# Substitutions in a minibinder against a bacterial glyoxalase

Target, a bacterial glyoxalase: MTRWQLDHVQLAIPVGAEELCDGFYVGLLGFAVQTKPPVLELRGGRWYRRDDVQVHLGVEGDFRPARKAHPALAIDGYDDLLERLRAAEVEVLENDEIAGTRRCHVLDPVGNRIELIDVTTVR

Starting binder: QSFLAAFMSPEEYKKLKKELREKLGKTGMSNALFAYYHYAKAKAKGKDDENIKKLLKTLYGIDVD

Structure prediction before any mutation:
């Protein structure tokens, strides 16, 4: 039997934003920093992992966050995470346009959009 | 509860938020405050983080010097 799984999503960041982004992805979202292959470490950036979710940050010299493109993460502990995000000054834009599904959008520290979905409300 | 409360008075925080909201809008203010918190936290430990300082300037127009 063959199956496909999402391996990772990649987002762009400006030069020098790695530690600031660690404050968000590690400090608030609970990811762990992963070791990059040595050949890629000179380019900067970050690889993060939590459970089966992997997020990669790639440095882009003419960085501009995408207006529409974003990953969506289905998470447990949704209310606790939103409380932590708000306490850390992260604006949480909740949305009820999909009946029965709790979800919101947040921005990472450089403006990348992340959708968060309460996994207990996903069918 | 704001993490910034450990680094400034309620009056300073209110003034900063007002200025950032007028300059950047609500979402821009939110991102700038997050970055400012991390800069302030590093500085309280004796580290003047040049990368975050540069990002505050280039992304949000905030000059901390």
């Amino acid at each position: 039997m063959t199956r496909w799984q999402l391996d990772h999503v990649q987002l762009a960041i400006p030069v020098g934003a790695e530690e600031l982004c660690d404050g968000f992805y590690v400090g608030l979202l609970g990811f762990a920093v992963q070791t990059k292959p040595p050949v890629l470490e000179l380019r900067g950036g970050r690889w993060y992992r939590r459970d089966d979710v992997q997020v990669h940050l790639g440095v882009e010299g003419d960085f501009r966050p995408a207006r529409k493109a974003h990953p969506a993460l289905a998470i447990d502990g949704y209310d606790d995470l939103l409380e932590r995000l708000r306490a850390a000054e992260v604006e949480v834009l909740e949305n009820d346009e999909i009946a029965g599904t709790r979800r919101c959008h947040v921005l990472d520290p450089v403006g990348n959009r992340i959708e968060l979905i309460d996994v207990t409300t996903v069918r | 509860q704001s993490f910034l409360a450990a680094f400034m008075s309620p009056e300073e925080y209110k003034k900063l938020k007002k200025e950032l909201r007028e300059k950047l809008g609500k979402t821009g203010m939110s991102n700038a405050l997050f970055a400012y918190y991390h800069y302030a936290k590093a500085k309280a430990k004796g580290k003047d983080d040049e990368n975050i300082k540069k990002l505050l300037k280039t992304l949000y127009g905030i000059d901390v010097d």

All structures and changes in binding described here are predictions, not measurements.

1. L33→F is predicted to bind far worse than the starting sequence. L33, in the binder's third helix, rests against target E89. With phenylalanine the binder cannot be placed reliably. The ring may be too bulky, but there are no dependable contacts to confirm that.

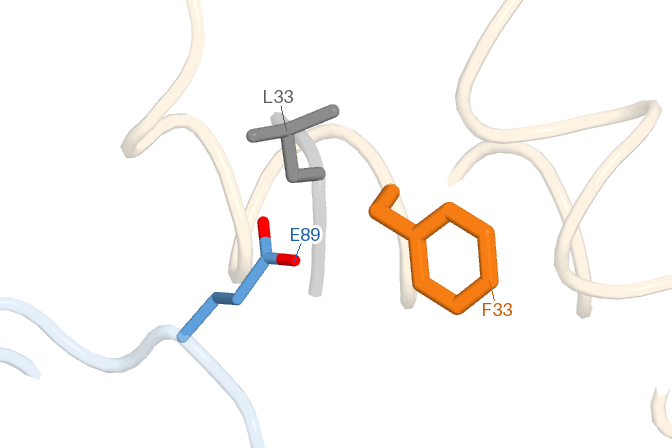
L33→F beside target E89, with the old side chain in gray, the new one in orange and the target in blue. The close-ups each come from a single predicted structure, whose polar contacts are dashed; some don't hold up in repeat predictions, and the text doesn't count them.

2. F3→Y, in the first helix, is predicted to bind far better. Either ring lies against target A87 and A88, with a backbone-to-backbone hydrogen bond to A87, while binder L55 loses contact with target P14. The contacts don't explain the gain, though the hydroxyl may suit a partly exposed site. This design becomes the parent sequence.

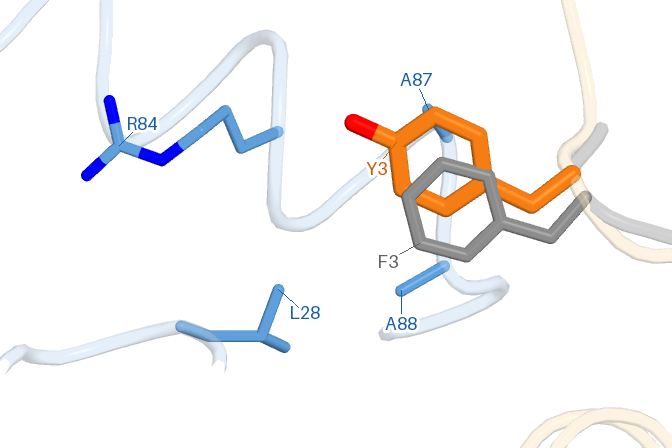
F3→Y with target L28, R84, A87 and A88.

3. With L4→N, predicted binding is far worse than for the new parent sequence. This first-helix leucine leans on target E89, which asparagine only grazes. Binder T27 and N31 gain hydrogen bonds to target E91 and the D108 backbone, respectively, but these apparently cannot make up for losing leucine's fit.

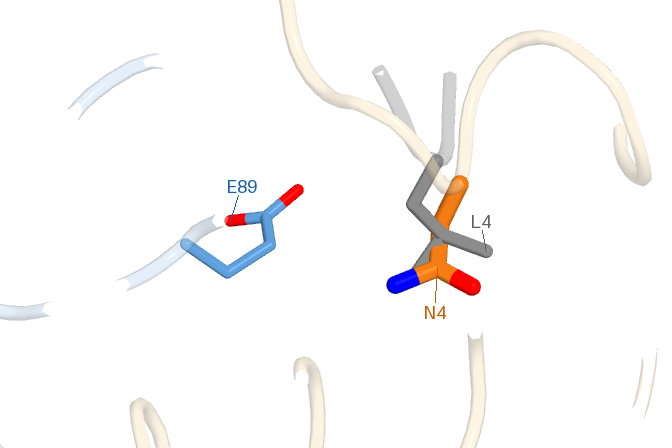
L4→N next to target E89.

4. L59→H, in the fourth helix, gives a design expected to bind much worse. Leucine makes a hydrophobic contact with target V110, and the histidine version has no reliable placement. A polar ring is probably a poor partner for valine.

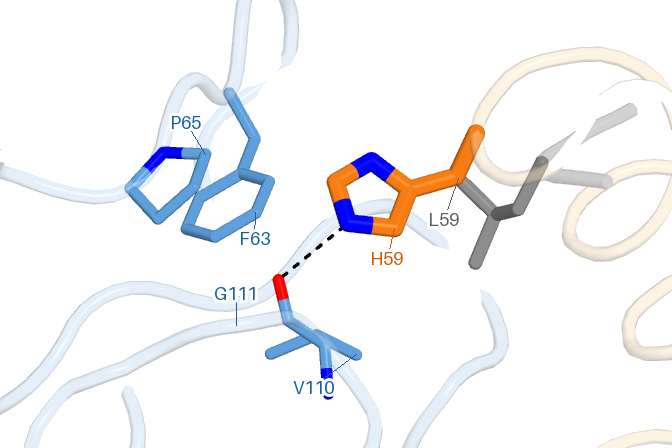
L59→H among target F63, P65, V110 and G111.

5. Q1→L, at the binder's N-terminus, is predicted to bind far worse. Glutamine and leucine both merely brush target A87, so the contacts leave this result unexplained.

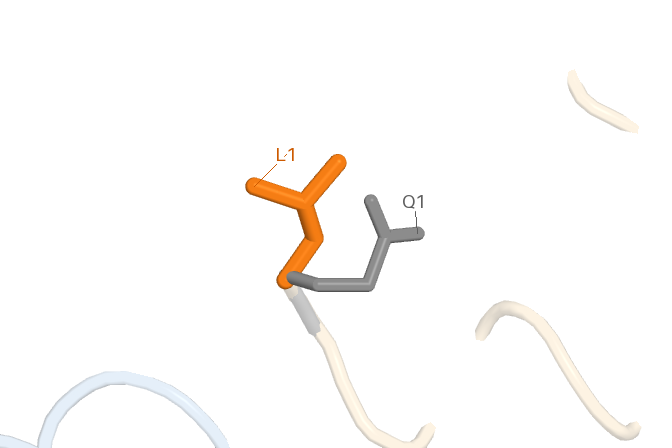
Q1→L, with no target residue near enough to show.

6. L4→I makes predicted binding far worse. Isoleucine hardly reaches target E89, and binder Y13 also stops resting on that residue. Hydrophobicity is conserved, so shape is the likely issue: isoleucine branches closer to the backbone and is less comfortable in a helix.

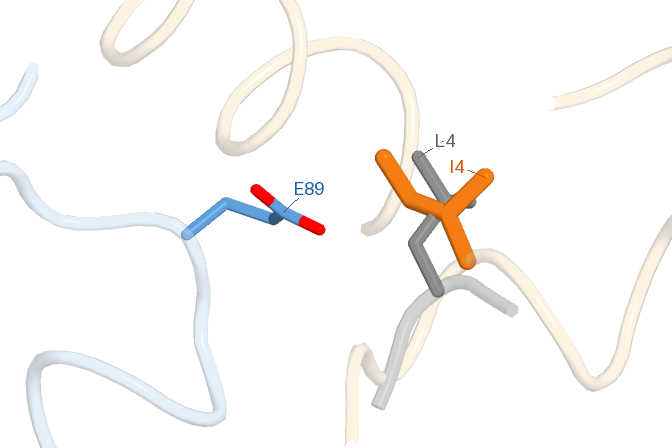
L4→I beside target E89.

7. The design with S2→R, in the first helix, is predicted to bind much worse. Serine hydrogen-bonds to target E89, whereas arginine only skims target A87. The bonds from binder Y3 and S30 to the backbones of target A87 and E91 also disappear. Arginine could pair with glutamate in principle, but it seems too long for this geometry.

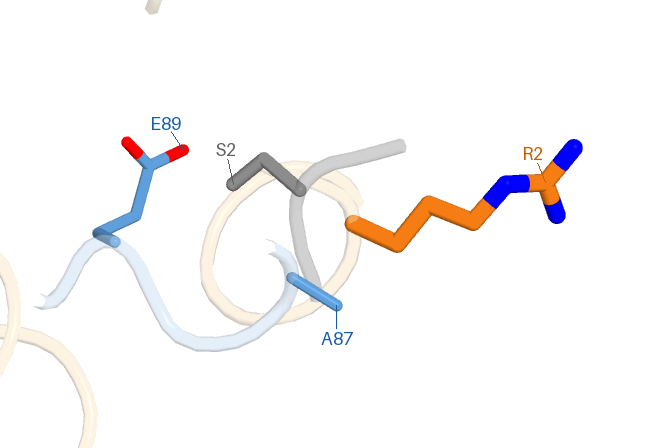
S2→R with target A87 and E89.

8. For L4→F, the prediction is far worse binding. Phenylalanine gives up leucine's contact with target E89 and finds no lasting replacement. Binder K17 gains a salt bridge to E89, but binder S2 and Y3 lose their hydrogen bonds to the target, suggesting that the ring displaces the first helix.

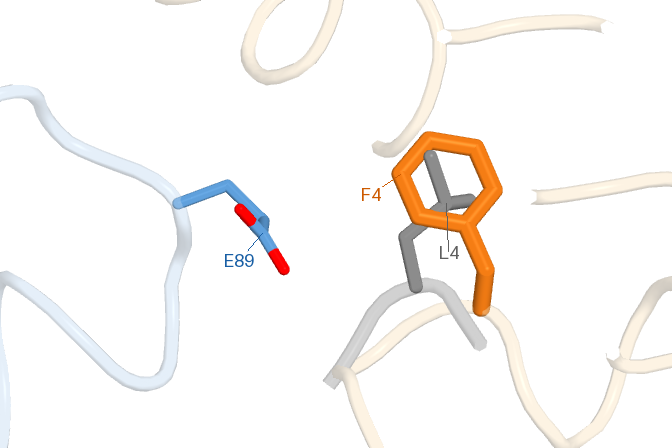
L4→F near target E89.

9. Y13→I, in the second helix, is expected to bind far worse. Tyrosine both lies against target E89 and hydrogen-bonds to it. Isoleucine, shorter and without a hydroxyl, makes no persistent contact. The salt bridge from binder K17 to E89 appears again and seems a poor substitute.

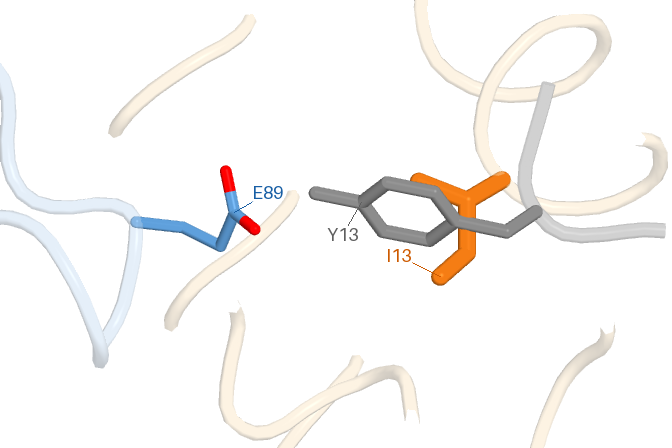
Y13→I and target E89.

10. Y60→V, in the fourth helix, is predicted to bind worse. Tyrosine hydrogen-bonds to the backbone of target P109, while valine has no stable hold on the target. Losing that reach and polar tip plausibly explains the drop, which is smaller than for Y13→I.

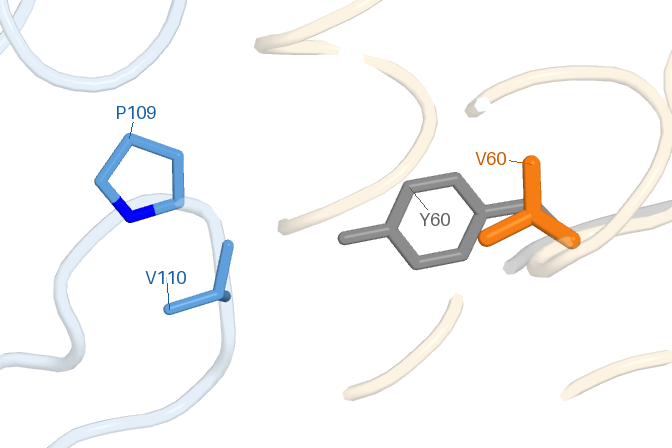
Y60→V with target P109 and V110.

11. With F34→H, in the third helix, modelled binding is far worse. Phenylalanine sits in a largely hydrophobic pocket formed by target L20, G23, F24, L28, A88, V90 and P109. The histidine design cannot be positioned with confidence, which suggests that a smaller, more polar ring does not satisfy this pocket.

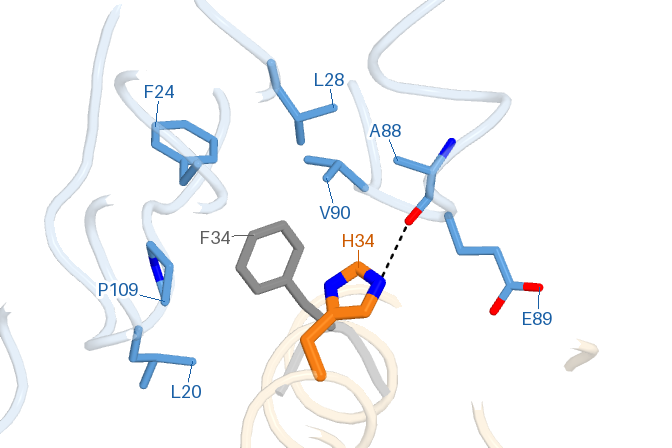
F34→H among target L20, F24, L28, A88, E89, V90 and P109.

12. F34→E is predicted to bind far worse too. No trustworthy bound arrangement emerges. Glutamate would remove the ring's nonpolar surface and put a charge in the same greasy pocket, probably at a high cost in lost hydration.

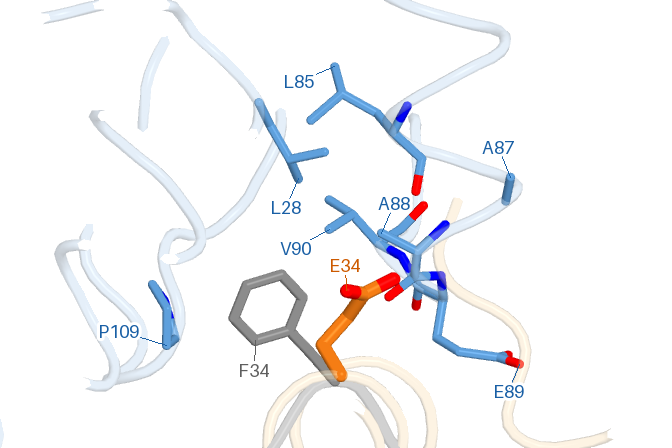
F34→E laid onto the parent sequence's pose, with target residues including L28, A88, V90 and P109.

13. S30→G, in the third helix, leads to worse predicted binding. Serine rests against target E91 and hydrogen-bonds to the backbone at target E89 and E91, while glycine retains only a faint contact with E89. Binder T27 gains a backbone hydrogen bond to E91, but the missing hydroxyl and glycine's flexibility probably outweigh it.

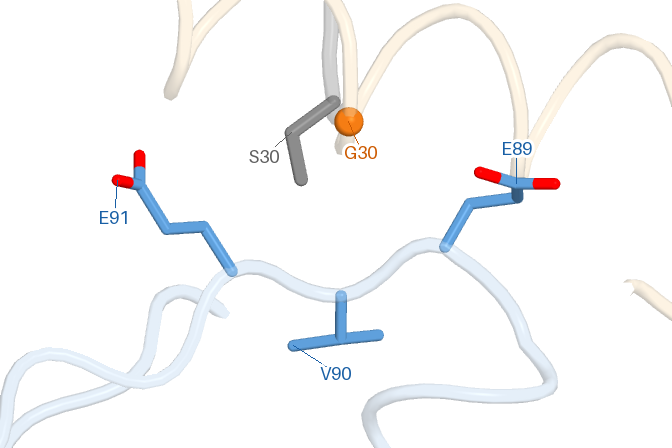
S30→G alongside target E89, V90 and E91.

14. Y3→M is computed to bind much worse. Methionine still contacts target A87 and A88, but the backbone hydrogen bond to A87 is gone, as is the bond from binder S30 to target E91. A rigid ring may help seat this helix, although that alone would not explain tyrosine's advantage over phenylalanine.

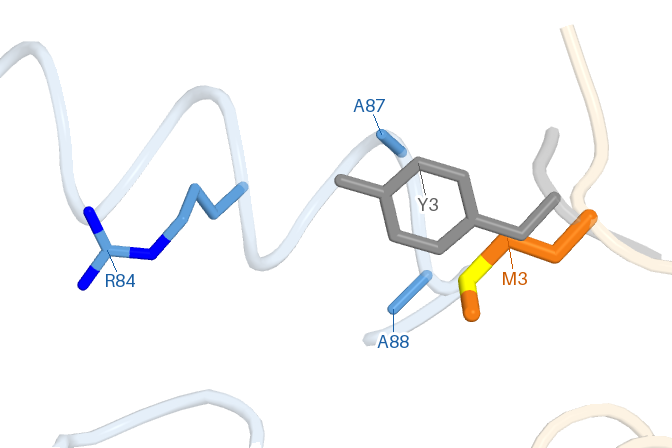
Y3→M with target R84, A87 and A88.

15. S2→M yields a design predicted to bind far worse. Methionine cannot replace serine's hydrogen bond to target E89 and only grazes target A87. Binder Y3 also loses its backbone bond to A87, as it does with arginine at position 2.

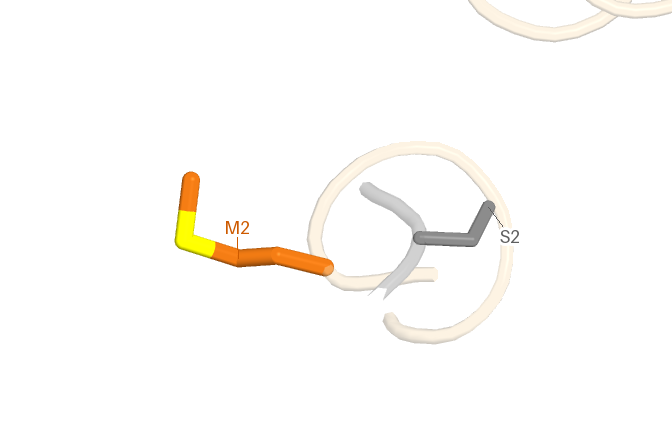
S2→M, with the old binder laid onto the new pose and no target residue close enough to draw.

16. With S2→K, binding is expected to be far worse. Lysine makes no sustained target contact, and the hydrogen bonds from binder positions 2 and 3 are lost, though binder K17 pairs with target E89. All three long replacements fare badly, charged or not, so a short hydrogen-bond donor seems to be what fits.

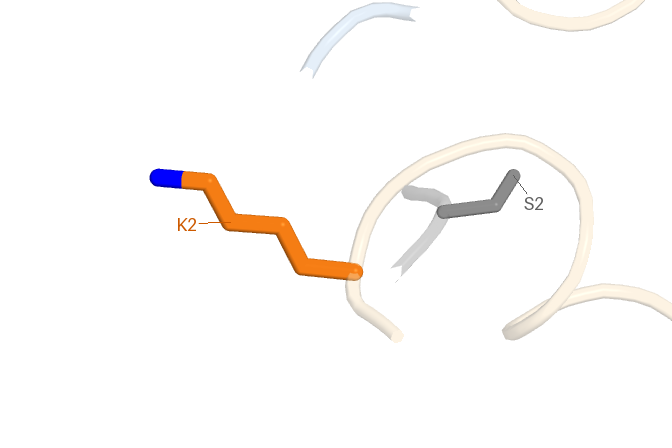
S2→K, with the old binder overlaid on the new pose and no target residue within drawing range.

17. L4→Y is predicted to bind much worse. Tyrosine keeps the contact with target E89 and adds a hydrogen bond to the target A88 backbone, and binder Q1, K17 and T27 gain polar contacts. However, binder S2, Y3 and S30 lose hydrogen bonds to target E89, A87 and E91, respectively. As with phenylalanine, the ring appears to disturb an arrangement that leucine supports.

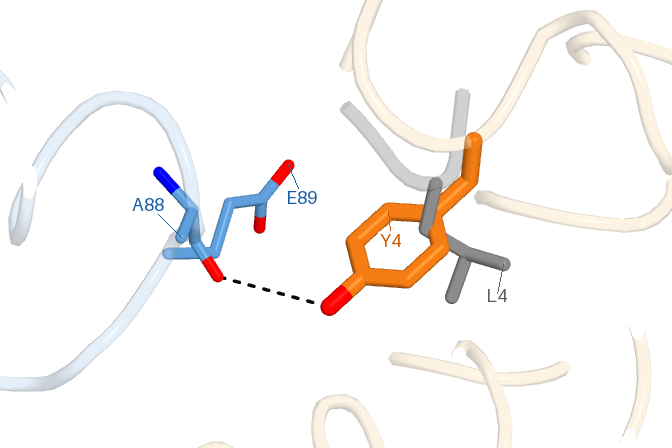
L4→Y beside target A88 and E89.

18. N31→A, in the third helix, is predicted to bind better. Asparagine lightly touches target L107, D108 and G111, and alanine is similarly loose against target L107, D108 and P109. The binder shifts, however: its S30, H38 and N51 gain contacts with target V90, E19 and V15, respectively. Binder S2 loses its bond to target E89, and binder Y3 leaves target A87. The small, helix-favoring alanine may let the third and fourth helices settle more snugly. This substitution is kept.

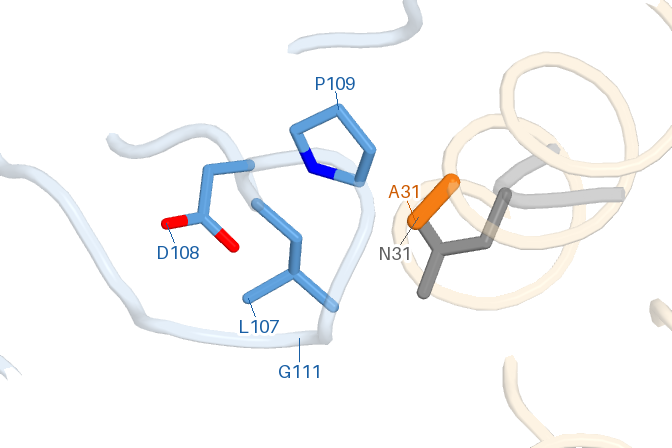
N31→A with target L107, D108, P109 and G111.

The best design carries F3→Y and N31→A. It is predicted to bind far better than the start, with a confidently modelled interface.

Final binder: QSYLAAFMSPEEYKKLKKELREKLGKTGMSAALFAYYHYAKAKAKGKDDENIKKLLKTLYGIDVD

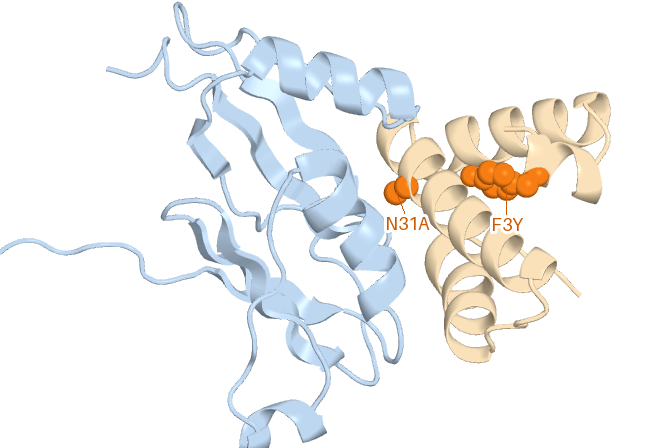
The final complex, with the target in pale blue, the binder in pale orange and side chains that differ from the start as orange spheres.

The predictions favor an interface carried by the binder's third and fourth helices. Its center is binder F34, a large nonpolar ring in the pocket around target L20, F24, L28, V90 and P109. Binder L59 adds hydrophobic contact with target F63 and V110. Polar replacements are disfavored at both positions. Binder A35, H38 and I52 cover target L20, and binder K26 and T27 lie against the target loop around E91, though none of these is varied here.

Around that core, the predictions favor hydroxyls that reach the target backbone: a short serine at binder position 30 for target E91, and a long tyrosine at 60 for target P109 and G111. Alanine is preferred over asparagine at binder position 31, and leucine over phenylalanine at 33.

Near target A87 to E89, the favored binder residues are S2, Y3, L4 and Y13, with Q1 preferred over leucine. These preferences come from before the shift with N31→A, and those residues are not among the final design's main contacts, so they may not carry over fully. On the available predictions, avoid long side chains at binder position 2, reshaping L4, or removing the tyrosines at 3 and 13, even when a new salt bridge or hydrogen bond appears in exchange.